# Substitutions in a minibinder against epoxyqueuosine reductase QueH

Target, epoxyqueuosine reductase QueH from the PVC group: MARILIHACCAHCLAKLLTGLKAEPSAGTPVVYWYNPNIHPLLEYRRRLKSVKMLVERAQLPFLADESYGLVDFCRAVHGQESVPERCAQCYALRLGRTAQVAREQGFPVFTSTLVTSRHQDHALIRAAGEAAARIAGVEFLYRDWRDAAPDAQLVHMLYHQQYCGCIFSESDRFQSTSAHLWPPADPGRT

Starting minibinder: QLIIPKGLSAEEYAEFLLDAYEKGELTPEDIAKLDNPPGDYSPEEYLESKIESYRIVFNFMKENQ

Co-folded model of the target and the binder:
């Protein structure tokens, strides 16, 4: 069975991917990899990382991480392209490119990403970025559409969950697109 | 009470928040309305962390114009 490296963006998405992966007869023992320089602020980064670590411990899986707070690296990667969809394409290339490189260096012939479980992300761009990263590194990217995979309830019990990508530039987009998501509906005259 | 303008670029948004913070116009309560920080962090801690992230972004943008 081939060893597989899993890029994890969050705990809930990881639980969904592990459910989907059980149906893959060719998948070997997974190792979870953390590299998410896009997440801001530092305290949000820490609580998402903490939740992934807790899930990995519950699932008894090996864990690799670049735990450095990489906001400057992210800014550099998306510089001049801070708008959707270009920002997201660069963000996927940054994270999946590093994951593919680690997969090659650590002897994983296959990698995948919890990004493929998300209902909030651009799957065409994710697939394109993963396949490009795989070609450059000389490994295989496993793409499956696992948006409908159900997370194991015991694995995600009481874990922190957010339904946005955590990118510092996405905050402006979210706020300007709809205030209802960011402003509680407490004052009827505030819209 | 803080009102966020619409139509801001990402850089303009960062600049707006930093200016409001420096003038004492951005409070921990405003952050709670903006991002509803759950769990182990106080609104004050989360505000400070968010402001530091925007300082990093703003400085990067200025240095790379």
């Amino acid at each position: 069975m081939a060893r597989i490296l899993i890029h994890a963006c969050c705990a809930h998405c990881l639980a969904k991917l592990l459910t989907g992966l059980k149906a893959e007869p060719s998948a070997g023992t997974p190792v979870v990899y953390w590299y998410n320089p896009n997440i801001h602020p530092l305290l949000e980064y820490r609580r998402r990382l903490k939740s992934v670590k807790m899930l990995v411990e519950r699932a008894q899986l090996p864990f690799l991480a670049d735990e450095s707070y990489g906001l400057v690296d992210f800014c550099r990667a998306v510089h001049g392209q801070e708008s959707v969809p270009e920002r997201c394409a660069q963000c996927y290339a940054l994270r999946l490119g590093r994951t593919a490189q680690v997969a090659r260096e650590q002897g994983f012939p296959v990698f995948t990403s919890t990004l493929v479980t998300s209902r909030h992300q651009d799957h065409a761009l994710i697939r394109a970025a993963g396949e490009a990263a795989a070609r450059i590194a000389g490994v295989e990217f496993l793409y499956r559409d696992w948006r409908d995979a159900a997370p194991d309830a015991q694995l995600v019990h009481m874990l922190y969950h957010q339904q946005y990508c955590g990118c510092i530039f996405s905050e402006s987009d979210r706020f300007q697109s709809t205030s209802a998501h960011l402003w509680p509906p407490a004052d009827p005259g505030r819209t | 009470q803080l009102i966020i303008p619409k139509g801001l670029s990402a850089e303009e948004y960062a600049e707006f928040l930093l200016d409001a913070y420096e003038k004492g116009e951005l409070t921990p309560e405003d952050i709670a309305k903006l991002d509803n920080p759950p769990g182990d962090y106080s609104p004050e801690e989360y505000l400070e962390s968010k402001i530091e992230s925007y300082r990093i972004v703003f400085n990067f943008m200025k240095e790379n114009q």

All structures and binding effects described here were computed, not measured.

## Trial 1: S9N/Y41W/V57F

S9N/Y41W/V57F was predicted to be tolerated, with no clear gain, so the starting design remained the parent sequence. In binder helix 3, Phe57 exchanged valine's contact with target Leu71 for Cys75 and Phe169, keeping Ile168. In the binder's loops, Trp41 lost tyrosine's hydrogen bond to the target Leu43 backbone, and Asn9 only grazed the target.

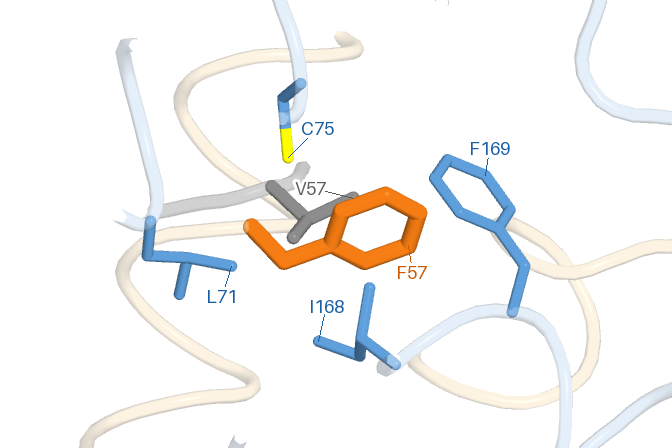
V57F near target Leu71, Cys75, Ile168 and Phe169, with the old side chain gray, the new one orange and target residues blue. Dashes in these pictures mark polar contacts in a single prediction; a bond that most other predictions lack is treated as absent in the text.

## Trial 2: G39P/Y46F

Predicted binding was stronger with G39P/Y46F, which became the parent sequence. Binder Gly39 had made no steady contact, whereas proline lay against target Tyr160, Arg190 and Thr191 and may have stiffened its loop. In helix 3, Phe46 kept target Pro41 but gave up tyrosine's other contacts, including hydrogen bonds to Glu44 and Arg47. Neither substitution was tested alone.

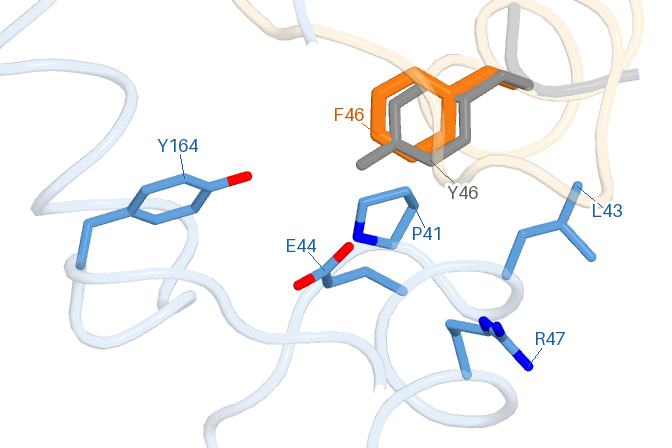
Y46F with target Pro41, Leu43, Glu44, Arg47 and Tyr164.

## Trial 3: K50Y

K50Y was computed to be strongly unfavorable and was dropped. In binder helix 3, tyrosine still touched target His40 and Pro41, but replaced lysine's salt bridge to Glu171 with a neutral hydrogen bond. Binder Tyr13 also lost its hydrogen bond to target Glu171, and binder Asp35 its salt bridge to Arg174. The positive charge probably mattered, especially with acidic Asp35 so near Glu171.

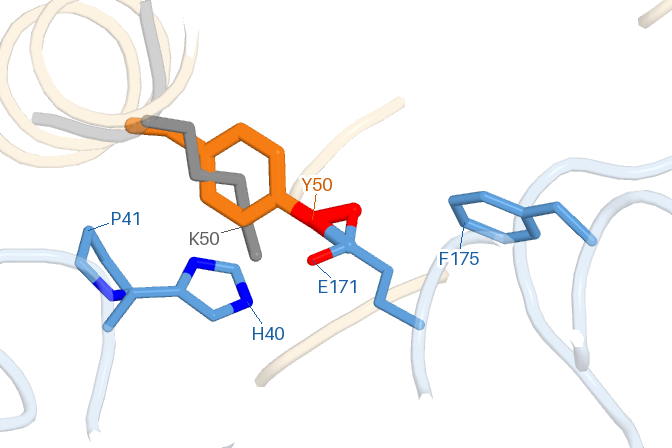
K50Y with target His40, Pro41, Glu171 and Phe175.

## Trial 4: I4E/K6V/Y54R

I4E/K6V/Y54R was expected to reduce affinity sharply and was discarded. No reliable bound arrangement emerged. In the parent sequence, Ile4 had touched target Phe175, Lys6 had been peripheral, and Tyr54 in helix 3 had rested against His40, Ile168 and Glu171, hydrogen-bonding to the last. Placing charges at the two packing positions was a plausible cause.

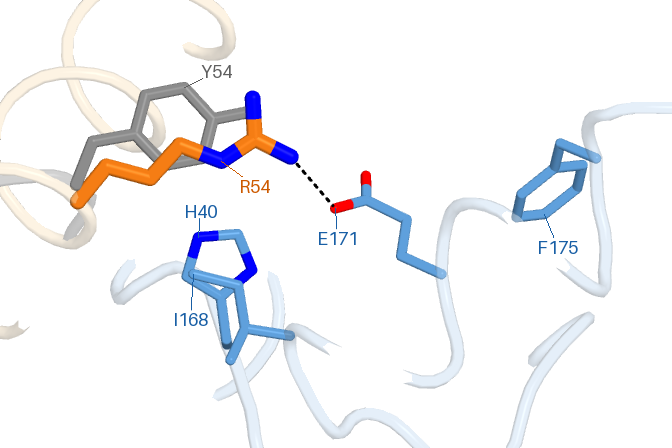
Y54R with target His40, Ile168, Glu171 and Phe175.

## Trial 5: L34I/P39V/Y41M

The modelled interaction got much weaker with L34I/P39V/Y41M, so the parent sequence stayed. Binder Ile34, in helix 2, preserved the contact with target Phe175, and Met41 the one with Leu43. Val39 lost all of proline's contacts, and neighboring Asp40 lost its salt bridge to target Lys50. A disturbed loop seemed likely, though the substitutions were not separated.

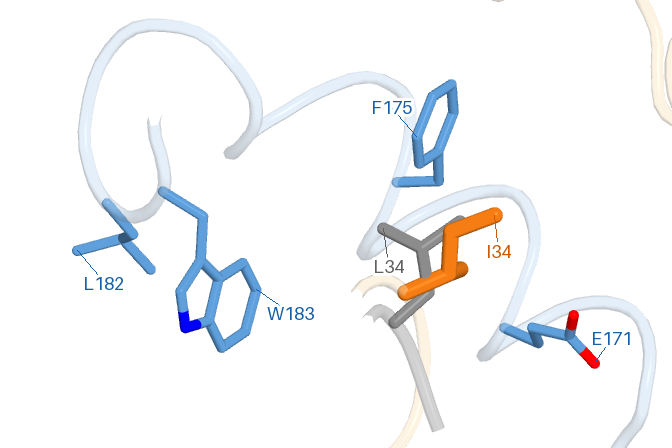
L34I with target Glu171, Phe175, Leu182 and Trp183.

## Trial 6: S53L/I56M

S53L/I56M, both in binder helix 3, was predicted to be highly damaging and was rejected. Leu53 gave up serine's hydrogen bonds to target His40 and Tyr69 while reaching Pro41, Leu71 and Ile168. Met56 touched target Leu71 as isoleucine had. Binder Ser49 lost its hydrogen bond to the target Leu42 backbone, and Asp40 its salt bridge to Lys50, suggesting that added bulk kept the helix from seating properly.

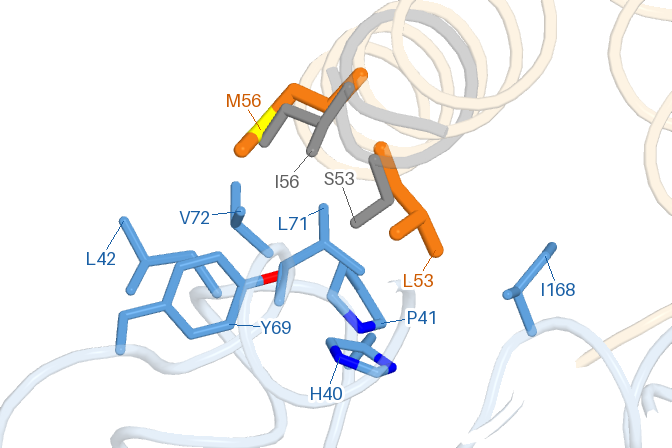
S53L/I56M with target His40, Pro41, Leu42, Tyr69, Leu71, Val72 and Ile168.

## Trial 7: Y54N

With Y54N, predicted binding was far weaker, and tyrosine was retained. The model could not place this binder with confidence. Asparagine can form hydrogen bonds, but it probably lacked the reach and ring surface with which binder Tyr54 had engaged target His40, Ile168 and Glu171.

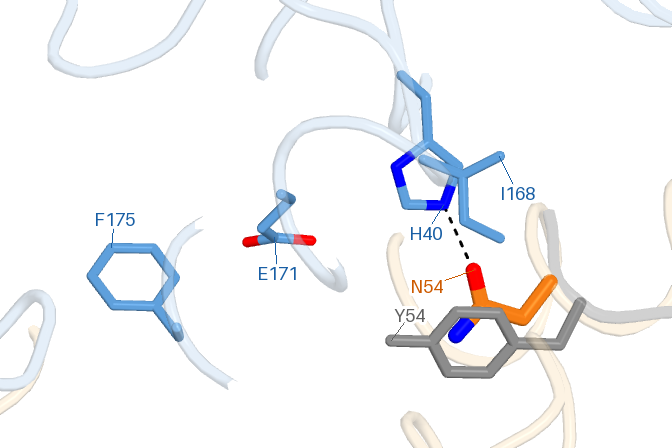
Y54N with target His40, Ile168, Glu171 and Phe175.

## Trial 8: S53G

S53G was computed to be favorable and entered the parent sequence. Binder Gly53 only brushed target His40 and Leu71, and serine's hydrogen bonds to His40 and Tyr69 were gone. The contacts did not explain the gain. A tight space under helix 3 would fit both this result and the earlier one with leucine.

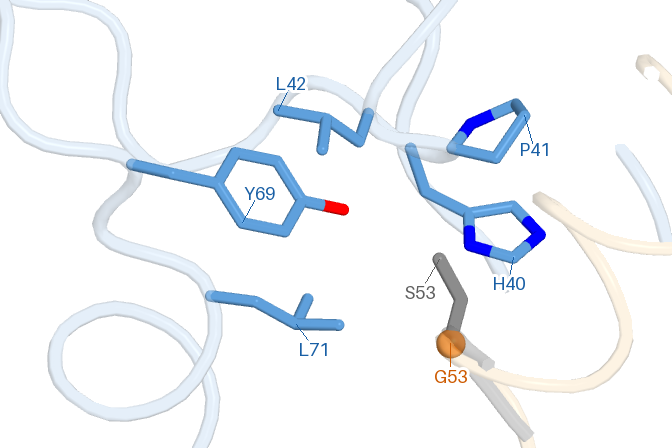
S53G with target His40, Pro41, Leu42, Tyr69 and Leu71.

## Trial 9: I31V/N36F

I31V/N36F was expected to reduce affinity and was not kept. In binder helix 2, the shorter Val31 no longer reached target Phe175. Phe36, replacing a peripheral loop asparagine, met target Trp183 and hydrogen-bonded through its backbone to Arg47. However, binder Pro39 came away from target Arg47 and Tyr160, and the losses apparently outweighed the new contacts.

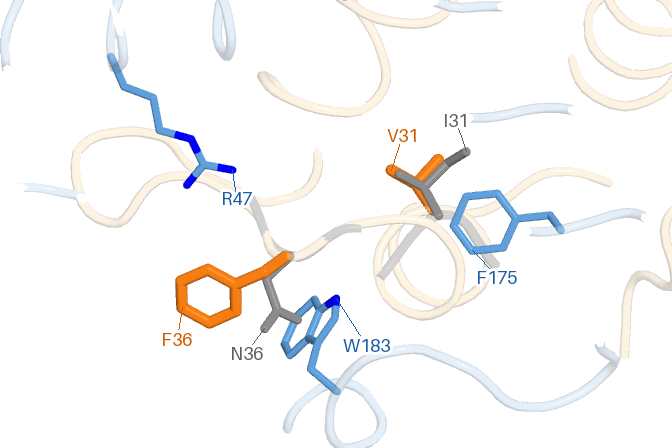
I31V/N36F with target Arg47, Phe175 and Trp183.

## Trial 10: Y13K/I56V

Y13K/I56V was computed to be very unfavorable, leaving the parent sequence unchanged. In binder helix 1, Lys13 hydrogen-bonded to target Ser172 in place of tyrosine's partner, Glu171, with which it formed no salt bridge. Val56 kept target Leu71 and added Val72. Binder Pro38 and Pro39 both left target Tyr160, so the cost may have extended beyond the substituted positions.

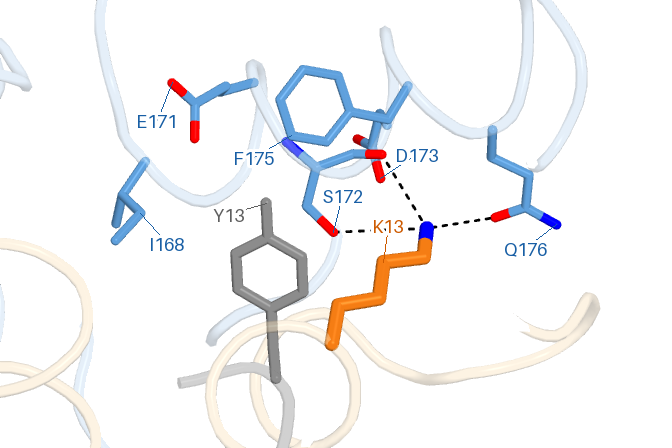
Y13K with target Ile168, Glu171, Ser172, Asp173, Phe175 and Gln176.

## Trial 11: I4E/P39A

Predicted binding was much weaker for I4E/P39A, which was set aside. Binder Glu4 still touched target Phe175, though a carboxylate is a poor partner for an aromatic face. Ala39 lost target Tyr160 and scarcely reached Arg47. Binder Asp40 also lost its salt bridge to target Lys50, consistent with proline helping to position the loop.

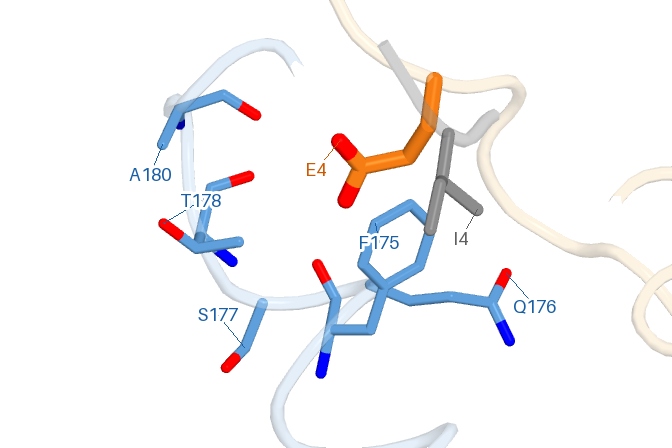
I4E, with the old binder laid onto the new pose, near target Phe175, Gln176, Ser177, Thr178 and Ala180.

## Trial 12: G7S/I56K

G7S/I56K was predicted to be severely damaging and was not adopted. Binder Ser7, in the first loop, gained hydrogen bonds to the target backbone at Phe175 and Gln176, while Lys56 kept isoleucine's contact with Leu71. The contacts offered no clear explanation. A charge beside hydrophobic Leu71, or the loss of glycine's backbone freedom, may have been costly.

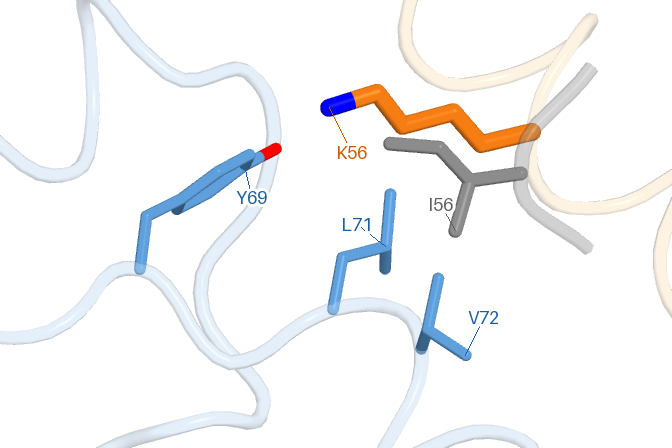
I56K with target Tyr69, Leu71 and Val72.

## Trial 13: P39H

The modelled interaction got weaker with P39H, so proline stayed. Binder His39 made no steady contact where proline had lain against target Arg47 and Tyr160, and Pro38 lost Tyr160 too. This single substitution supported the idea that proline's compact, rigid ring held the loop against the target.

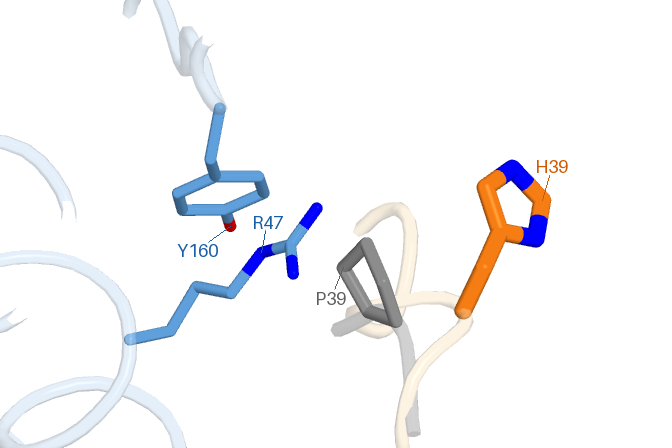
P39H with target Arg47 and Tyr160.

## Trial 14: K33R/L34F/F60L

K33R/L34F/F60L was computed to be unfavorable and was dropped. In binder helix 2, Arg33 skimmed the target, and Phe34 added target Thr178 to the existing Phe175 contact. In helix 3, Leu60 kept target Val72, Cys75 and Arg76 but lost His79. Binder Asp40 also lost its salt bridge to target Arg47, and the prolines left Tyr160. Any of these losses could have contributed.

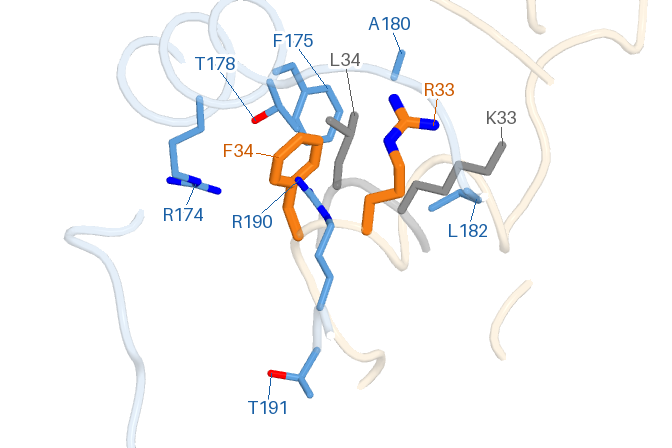
K33R/L34F with target Arg174, Phe175, Thr178, Ala180, Leu182, Arg190 and Thr191.

## Trial 15: A10M/D35E/M61Y

A10M/D35E/M61Y was expected to enhance affinity and became the parent sequence. In binder helix 1, Met10 extended alanine's contact with target Phe169 to Ile168. The longer loop residue Glu35 kept the salt bridge to target Arg174, touched Phe175 and hydrogen-bonded to Tyr164, though it remained near acidic Glu171. In helix 3, Tyr61 settled against target His79 and Glu82, which methionine had only grazed, and hydrogen-bonded to Glu82. Greater reach may have helped at each position.

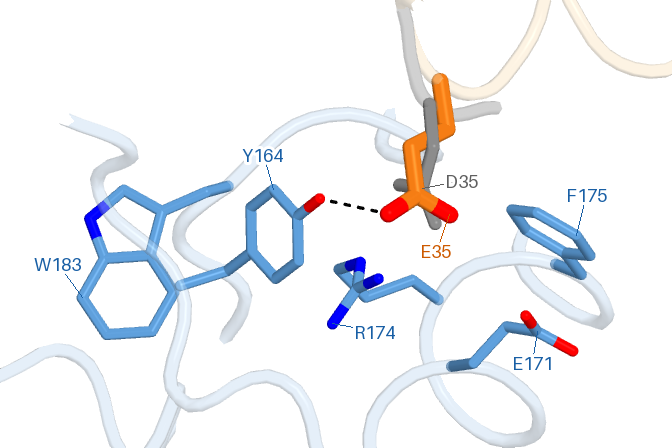
D35E with target Tyr164, Glu171, Arg174, Phe175 and Trp183.

## Trial 16: P5T/P39K/D40S

P5T/P39K/D40S was predicted to be very damaging and was discarded. None of the new loop residues held a steady contact, and the binder shifted. Pro5 had been marginal, but Pro39 had touched target Arg47 and Tyr160, and Asp40 had formed salt bridges with Arg47 and Lys50. Making this loop more positive probably suited those basic residues poorly.

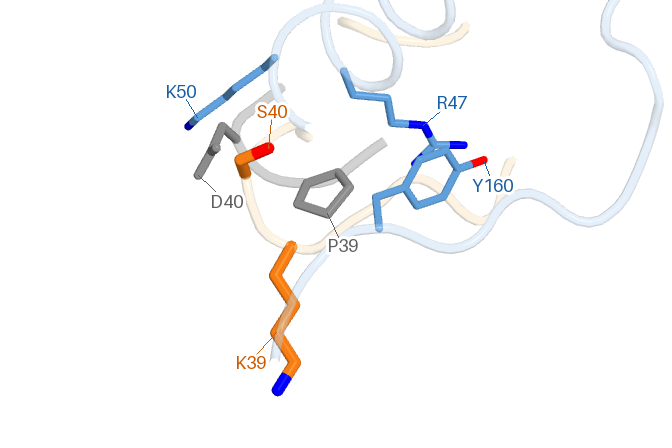
P39K/D40S with target Arg47, Lys50 and Tyr160.

## Trial 17: D40Q

With D40Q, the modelled interaction got far weaker, and aspartate was kept. Neutral binder Gln40 lost the salt bridges to target Arg47 and Lys50 and found no replacement. Binder Pro38 also left target Tyr160. Together with the serine variant, this suggested that a negative charge anchored the loop.

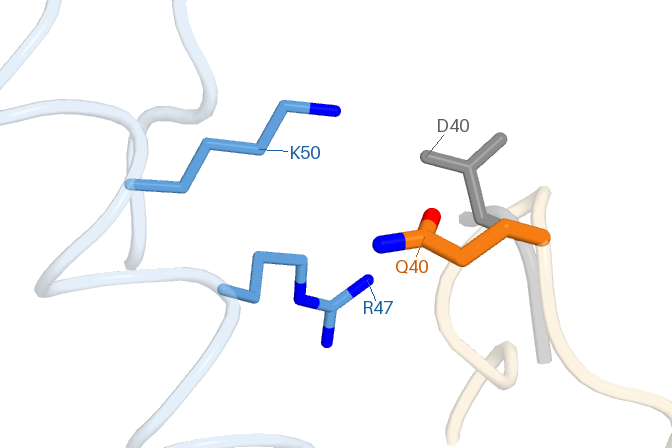
D40Q with target Arg47 and Lys50.

## The final design

The best design came from trial 15 and carried A10M/D35E/G39P/Y46F/S53G/M61Y. Its predicted binding was much stronger than that of the starting design, and its interface was modelled with confidence.

Final sequence: QLIIPKGLSMEEYAEFLLDAYEKGELTPEDIAKLENPPPDYSPEEFLESKIEGYRIVFNFYKENQ

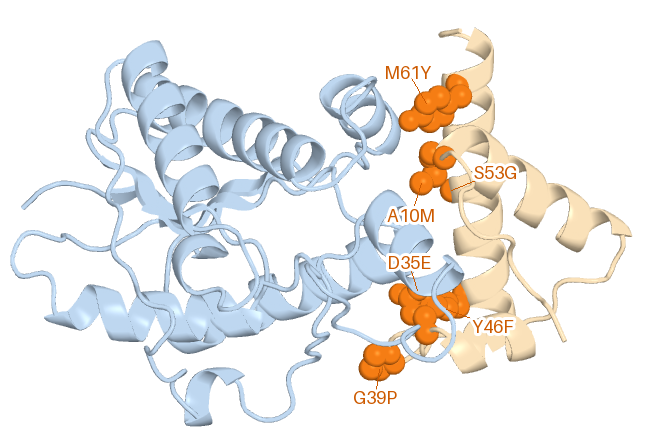
The final complex, with the target pale blue, the binder pale orange and side chains that differ from the start as orange spheres.

## What the target wants from a binder

In binder helix 3, the predictions favored aromatic Tyr54 against target His40, Ile168 and Glu171, positively charged Lys50 paired with Glu171, and glycine at position 53. In the preceding loop, they favored rigid Pro39 against target Arg47 and Tyr160, and acidic Asp40 between Arg47 and Lys50. Single substitutions supported each of these choices.

Evidence from combined substitutions was less direct. It favored hydrophobic binder residues at positions 4, 10 and 56, facing target Phe175, Ile168/Phe169 and Leu71 respectively. It also favored binder Tyr13 bonded to target Glu171, Glu35 reaching Tyr164 and Arg174, Phe46 against Pro41, and aromatic Phe60 and Tyr61 near His79.

The predictions argued against neutralizing binder Lys50 or Asp40, replacing Tyr54 or Pro39, and probably adding bulk at position 53. New contacts alone were a poor guide, since they often came with the loss of salt bridges or loop contacts elsewhere.